# Reshaping a nanobody against LexA

The nanobody covers a patch of loops and strands on LexA, the repressor of the bacterial SOS response. The patch spans two loop segments and a short helix leading into a strand.

Target sequence: MKFIPAVSEASIVKIPLFTERCPAGFPSPAANYTESELDLNEYCIHRRHSTYFVRAIGNSMTDIGLYSGDLMVVDKAEQPRHGDIVIAEIEGEFTVKRLLLTPRPALQAMNPDFPSLYPDPETLQIFGVVTAFIHKTRRAD

Starting nanobody: QVQLVESGGGLVQAGGSLRLSCAASGFTVYLEVMYWYRQAPGKEREWVAAIVAYSDSTEYADSVKGRFTISRDNAKNTVYLQMNSLKPEDTAVYYCYVLLFRSYWGQGTQVTVSA

In silico complex, binder last:
Amino acid sequence: MKFIPAVSEASIVKIPLFTERCPAGFPSPAANYTESELDLNEYCIHRRHSTYFVRAIGNSMTDIGLYSGDLMVVDKAEQPRHGDIVIAEIEGEFTVKRLLLTPRPALQAMNPDFPSLYPDPETLQIFGVVTAFIHKTRRAD
Amino acid sequence: QVQLVESGGGLVQAGGSLRLSCAASGFTVYLEVMYWYRQAPGKEREWVAAIVAYSDSTEYADSVKGRFTISRDNAKNTVYLQMNSLKPEDTAVYYCYVLLFRSYWGQGTQVTVSA
């Protein structure tokens, strides 16, 4: 698994954000259009120095909309909490799962075709918390 | 540095009570799910109880429900396990545990319940 660090400095790129939500079916902006601005780096990245990008492999998380090839935003400094999507290491192998802390630590697949894992605590490490992911509708490369 | 130090173990008659303590440092117990585990001789370590972060919600293994109570004192950054109606099968080393970025265990405290 390749971890691509977030750049240490990036240009601020503010792009218009429409204030009205787009319903099913594709509406035009209304005459009362109101703009604000969004920089996607500021939206997705809390701590640049501890944030990495990771490509997802496999389909164990498809119930939350995470598919193979999606780009994950991972923060190594984020404290893992119950219900977080995490990158965990078990016996030298990385996986992306939902962390359950109650009643005891478990790694839940978000796809019924995959089992939940109850790793030996001695072998479990949390690499980082997946705070966002991006599914591109057009192939890049 | 993350550290967990258990105390309060000892020898007790069946039907008796003990209160275990786990003094934590390097993190705030209120902000984490805190656990008690135990390990009897020749057995695997087993989960006993948990207290949920940011609340007083608790969970217990079936074998100890109604007899054991996990709690915490946020001012002392300490977790407790009140053990009542003790049975010989409760004899084990009891460990305090937290999962942060990795697993952290205390050194354990011995509880021995005589018939």

All structures here are models, and every effect on binding is predicted from them, not measured. Each round makes replacements in the parent sequence, the best design so far. Residues are numbered sequentially along each chain, not by an antibody scheme.

## 1. Leu31→Trp, Tyr54→Arg, Leu100→Tyr

These replacements weaken the modelled interaction. In CDR1, Trp31 keeps the backbone hydrogen bond to target Arg81, while Arg54 in CDR2 finds no steady partner. In CDR3, Tyr100 rests against target Gln79, which leucine only grazed, and binder Leu99 shifts from target Pro105 to target Leu99 and Ile126. No single cause stands out, and the parent sequence stays.

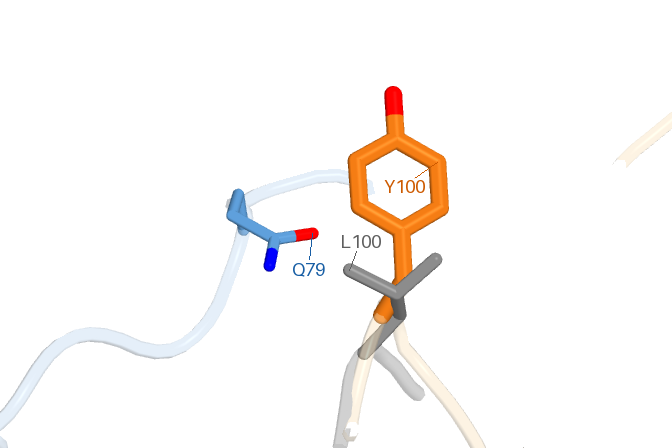
Leu100→Tyr beside target Gln79, with the old side chain gray, the new one orange and the target blue. Throughout, dashed lines are the polar contacts of just the one model drawn; some don't hold up in repeat predictions, and the text doesn't count them.

## 2. Leu31→Asp, Tyr54→His

With this pair, the modelled interaction gets stronger. Asp31 keeps the backbone bond to target Arg81, His54 makes no steady contact, and binder Tyr35 loses its packing against target Leu101. A negative charge near Arg81 may help, but the contacts do not explain the gain. Both replacements are carried forward.

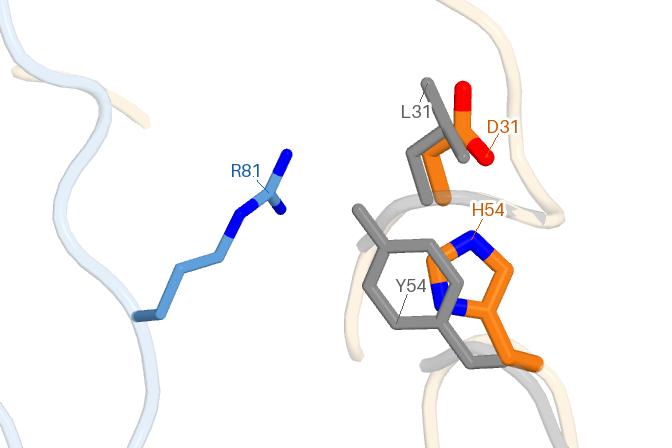
Leu31→Asp and Tyr54→His with target Arg81.

## 3. Tyr35→Leu, Ala50→Leu, Glu59→Met

The modelled interaction becomes much weaker. In the parent sequence, Tyr35 of CDR1 hydrogen-bonds to the backbone of target Leu101 and lies against Arg104 and Pro105. In CDR2, Glu59 touches target Pro103 and Ala50 skims it. The variant cannot be placed reliably, so the missing tyrosine hydroxyl is only one suspect.

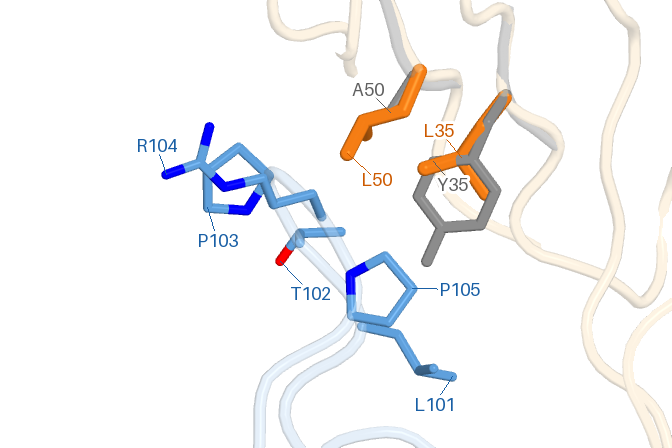
Tyr35→Leu and Ala50→Leu, overlaid on the parent's pose, with target Leu101 through Pro105.

## 4. Phe101→His

This single CDR3 replacement strengthens the modelled interaction. Phenylalanine lay along target Ala77 through Pro80. Histidine keeps the Pro80 contact and the backbone pairing with target Ile126, and adds hydrogen bonds to the backbone of target Lys76 and Glu78. A polar ring probably suits this loop because it can satisfy exposed backbone groups. His101 joins the parent sequence.

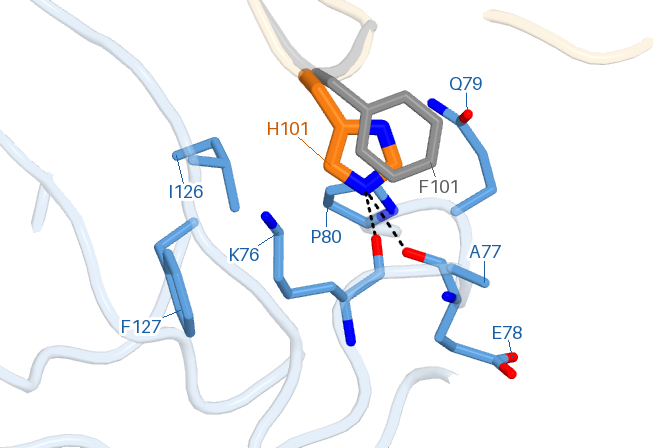
Phe101→His with target Lys76 through Pro80, Ile126 and Phe127.

## 5. Tyr97→His, Leu99→Pro, Arg102→Lys

Together, these CDR3 replacements sharply weaken the modelled interaction, and no dependable binding geometry emerges. Previously, Tyr97 touched target Pro105 and Pro121, binder Leu99 touched Pro105, and Arg102 only brushed the target. Proline restricts the backbone and may distort CDR3, though its effect is not isolated.

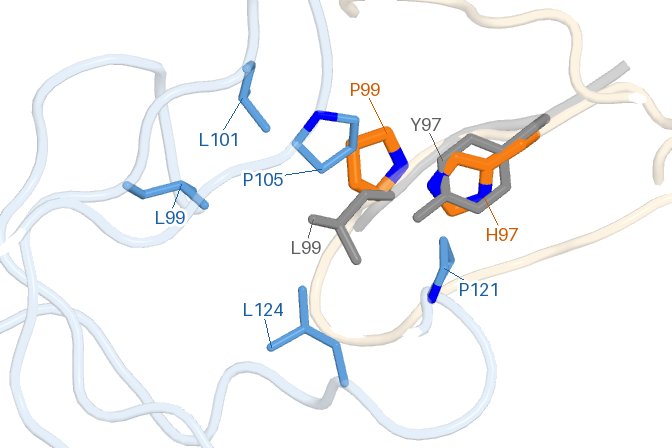
Leu99→Pro and Tyr97→His with target Leu101, Pro105, Pro121 and Leu124.

## 6. Asp31→Leu, Ser57→Asp, His101→Phe

The result is a far weaker modelled interaction. Phe101 again lies along the target loop without histidine's two hydrogen bonds, and binder Trp105 stops packing against target Glu122. Leu31 keeps its backbone bond, and position 57 in CDR2 has no steady contact either way. Undoing round 4 probably accounts for part of the loss.

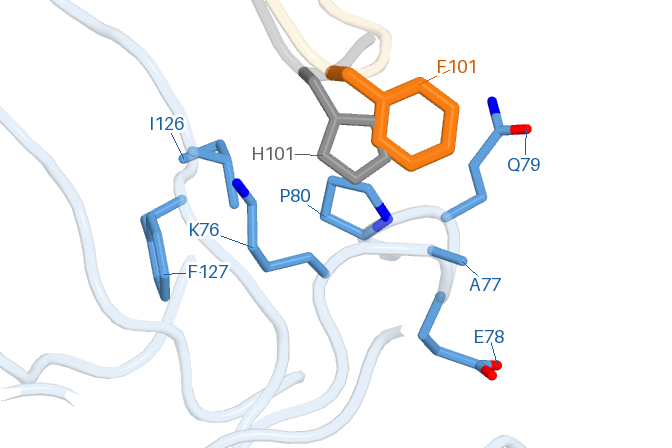
His101→Phe with target Lys76 through Pro80 and Ile126.

## 7. Tyr35→Asn, Leu100→Phe

The modelled interaction weakens greatly, and the variant's placement is uncertain. Leu100 had rested against target Gln79, and Tyr35 against target Leu101, Arg104 and Pro105. Asparagine can form hydrogen bonds, but it is probably too short to stand in for tyrosine and has no ring to cover that surface.

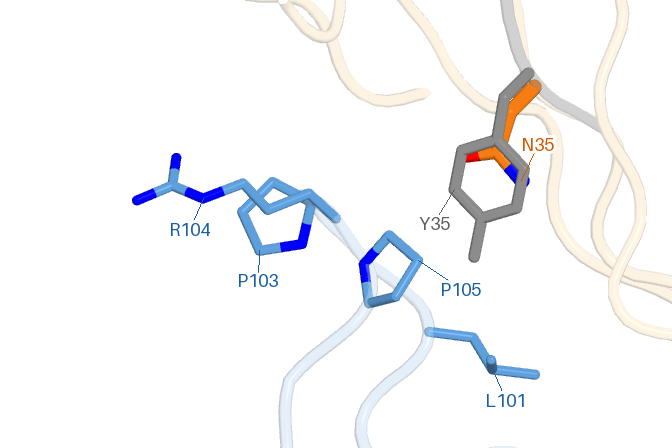
Tyr35→Asn with target Leu101, Pro103, Arg104 and Pro105.

## 8. Glu59→Lys, Tyr97→Asp

These two replacements leave the modelled interaction much weaker, with no trustworthy pose to inspect. Both original residues lay against target prolines. Lys59 might be repelled by target Arg104, and Asp97 would bring a charge to the nonpolar surface of target Pro105 and Pro121. Either could be costly.

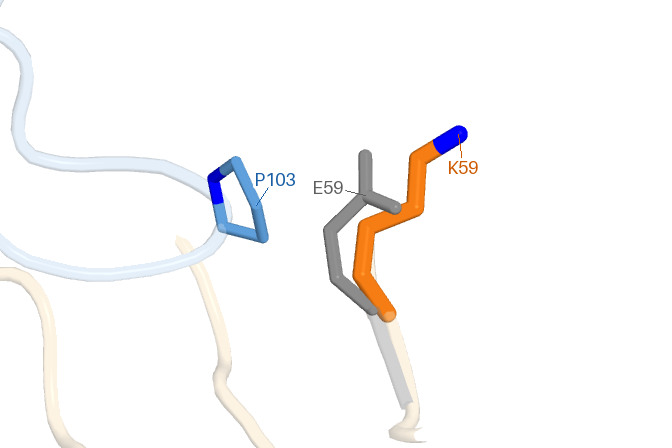
Glu59→Lys, overlaid on the parent's pose, with target Pro103.

## 9. Leu100→Phe

On its own, this replacement makes the modelled interaction weaker. Phenylalanine meets target Gln79 just as leucine did, but its neighbours change partners. His101 trades its bonds to the backbone of target Lys76 and Glu78 for a hydrogen bond and packing with Gln79, and binder Leu99 leaves target Pro105. The larger ring seems to unsettle CDR3 in this setting.

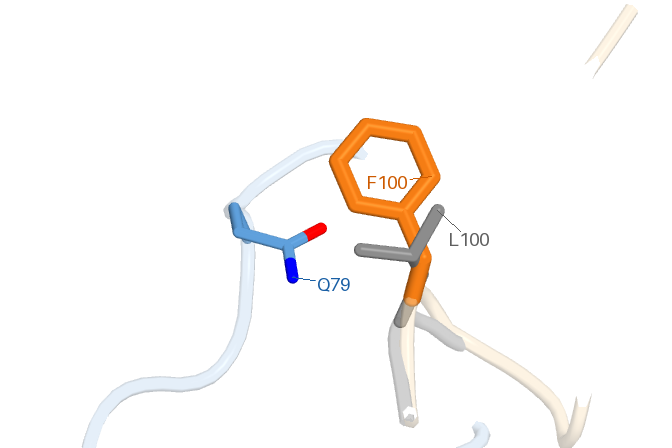
Leu100→Phe beside target Gln79.

## 10. Tyr30→Ile, Tyr97→Val, Leu100→Phe

This combination gives a stronger modelled interaction. Position 30 in CDR1 still has no steady contact, Val97 gives up tyrosine's contacts with target Pro105 and Pro121, and Phe100 sits against target Gln79. Elsewhere, framework Arg45 gains a salt bridge to target Asp120, and binder Ser103 settles against Pro121. The links from binder Asp31 and Glu32 to target Arg81 disappear, as does the hydrogen bond from Trp105 to target Glu122.

Since Phe100 alone was unfavorable, the gain appears to need at least one of its companions. Perhaps the smaller Val97 lets the framework approach the target. All three enter the parent sequence.

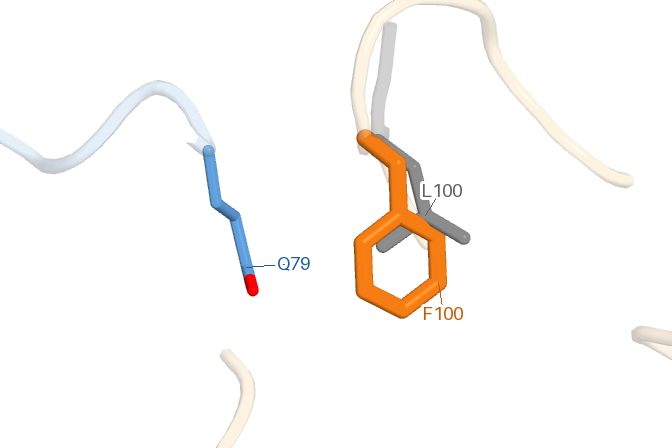
Leu100→Phe with target Gln79.

## 11. Leu99→Gly, His101→Ile

The modelled interaction is far weaker, and the complex has no well-defined arrangement. Glycine removes the side chain that reached target Leu101, Pro105 and Leu124, and may loosen CDR3. Isoleucine cannot supply histidine's side-chain hydrogen bonds. Both losses plausibly contribute.

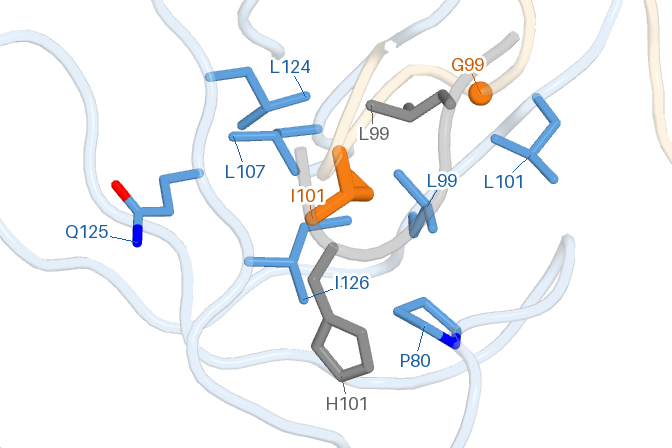
His101→Ile and Leu99→Gly, overlaid on the parent's pose, with target Pro80, Leu101, Leu124 and Ile126.

## 12. Tyr35→Gln, Phe100→Ser, Ser103→Asn

A large weakening of the modelled interaction follows. Three contact points change at once: Tyr35 on the target's Leu101 loop, Phe100 on target Gln79, and Ser103 of CDR3, which hydrogen-bonded to the backbone of target Pro121. Without a reliable pose or separate variants, their contributions cannot be untangled.

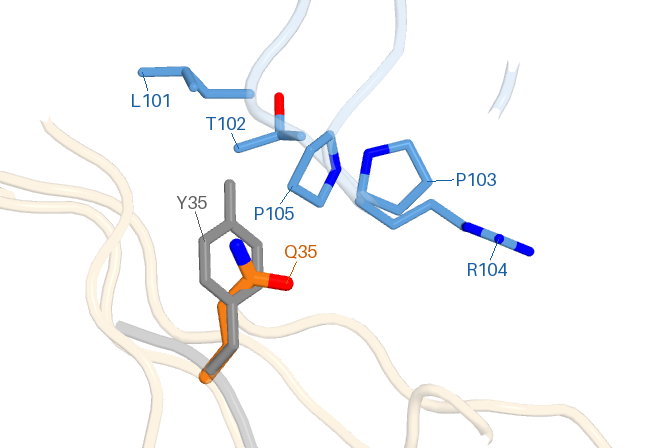
Tyr35→Gln, overlaid on the parent's pose, with target Leu101 through Pro105.

## 13. Tyr35→Pro

This replacement alone makes the modelled interaction much weaker. Proline keeps none of tyrosine's contacts, and binder Leu99 loses target Pro105 and Leu124. Binder Asp31 and Glu32 regain their links to target Arg81, which evidently do not compensate. Proline may also disturb the nanobody's own backbone.

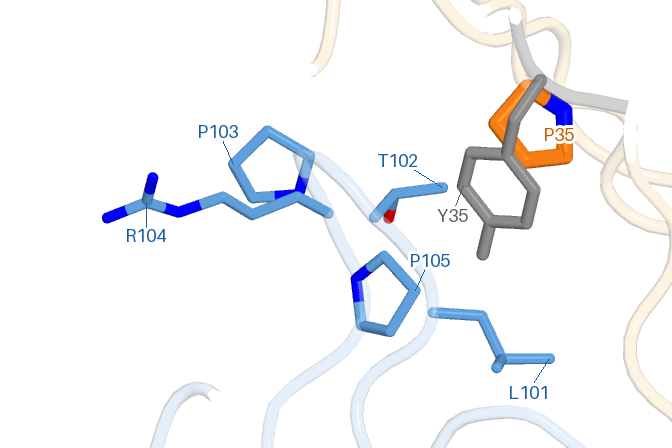
Tyr35→Pro with target Leu101 through Pro105.

## 14. Asp31→His, His101→Ile

Here the modelled interaction weakens. Asp31 had only grazed target Arg81, and His31 has no steady partner. Ile101 retains target Pro80 and the backbone pairing with Ile126, but loses the bonds to Lys76 and Glu78, while binder Leu99 slips off target Leu124. This fits round 4 in suggesting that packing alone is second best at binder position 101.

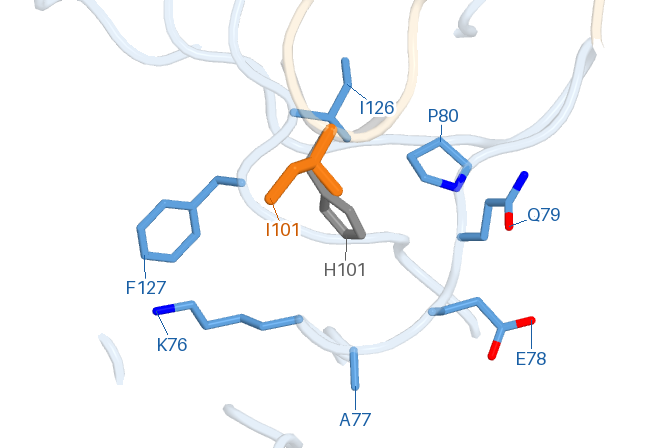
His101→Ile with target Lys76 through Pro80 and Ile126.

## 15. Tyr35→Asp, Ser103→Tyr

The pair weakens the modelled interaction severely, leaving no convincing placement. Aspartate lacks the reach and ring that Tyr35 brought to target Leu101, Arg104 and Pro105. Tyrosine may also be too bulky where the small Ser103 met target Pro121.

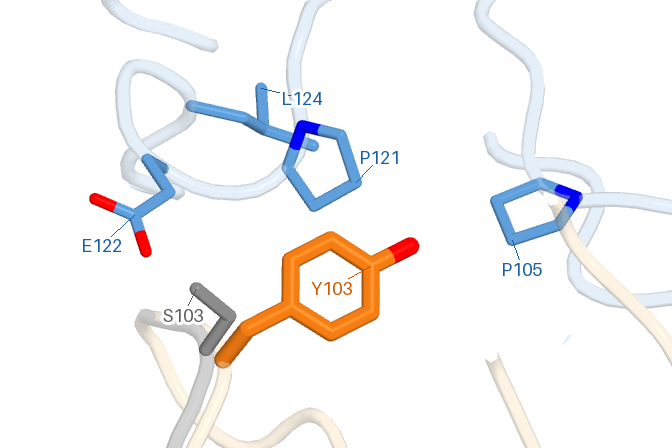
Ser103→Tyr with target Pro105, Pro121, Glu122 and Leu124.

## 16. Leu99→Val, Phe100→Ile, His101→Tyr

The modelled interaction comes out weaker. The shorter Val99 reaches target Leu101 but no longer Pro105 or Leu124, while Ile100 stays on target Gln79. Tyr101 bonds to the backbone of target Ala77 instead of Lys76 and Glu78, and covers more of that loop. The links to target Arg81 return and binder Val52 meets target Thr102, but these gains apparently fall short of the losses.

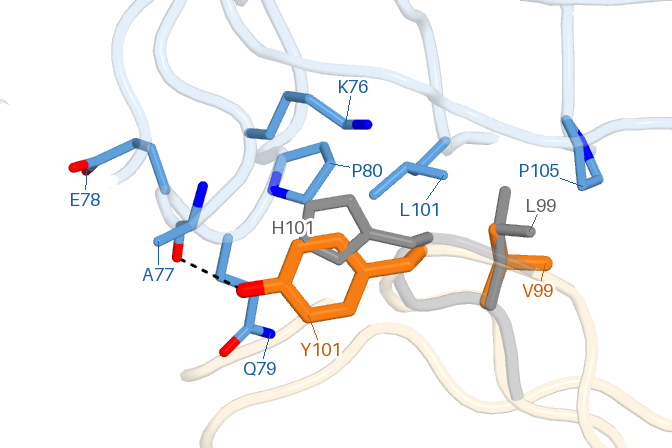
His101→Tyr and Leu99→Val with target Lys76 through Pro80, Leu101 and Pro105.

## 17. Tyr35→Ile

With isoleucine, the modelled interaction gets far weaker. Ile35 touches only target Pro105, losing Arg104 and both the packing and the hydrogen bond with Leu101. Binder Tyr37 gains contact with Pro105 as binder Leu99 loses it, and the links to target Arg81 return. Hydrophobicity alone seems insufficient at position 35, and the parent sequence stands.

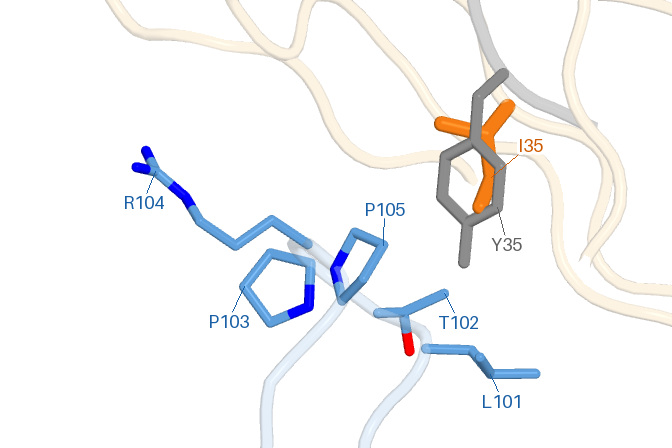
Tyr35→Ile with target Leu101 through Pro105.

## The resulting design

The best design comes from round 10, and its modelled interaction is far stronger than the starting nanobody's. It carries Tyr30→Ile, Leu31→Asp, Tyr54→His, Tyr97→Val, Leu100→Phe and Phe101→His.

Final sequence: QVQLVESGGGLVQAGGSLRLSCAASGFTVIDEVMYWYRQAPGKEREWVAAIVAHSDSTEYADSVKGRFTISRDNAKNTVYLQMNSLKPEDTAVYYCVVLFHRSYWGQGTQVTVSA

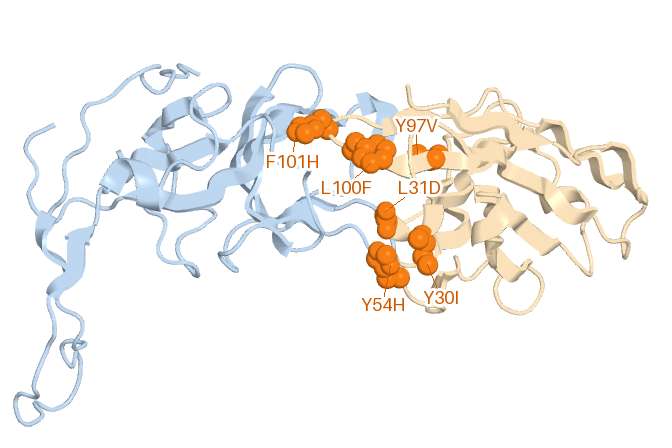
The final complex, with LexA pale blue, the nanobody pale orange and side chains that differ from the start as orange spheres.

## What LexA wants from a binder

The predictions favor rings that both pack against the target's loops and hydrogen-bond to their backbone. Binder Tyr35 does this at target Leu101, and binder His101 does it along target Lys76 through Pro80. Single replacements support both choices.

With less direct evidence, they favor leucine at binder position 99, long enough to span target Leu101, Pro105 and Leu124, and a small hydrogen-bonding residue at 103. Phe100 is favored only in combination, alongside Ile30 and Val97. The framework contributes too, although it was never varied: Trp47 holds target Pro103 and Arg104, Tyr37 and Trp105 cover target Pro121, and Arg45 pairs with target Asp120 and Glu122.

The predictions argue against replacing binder Tyr35, shortening Leu99, or exchanging His101 for a purely nonpolar side chain. They also argue against trading those contacts for a salt bridge to target Arg81, which the best design does without.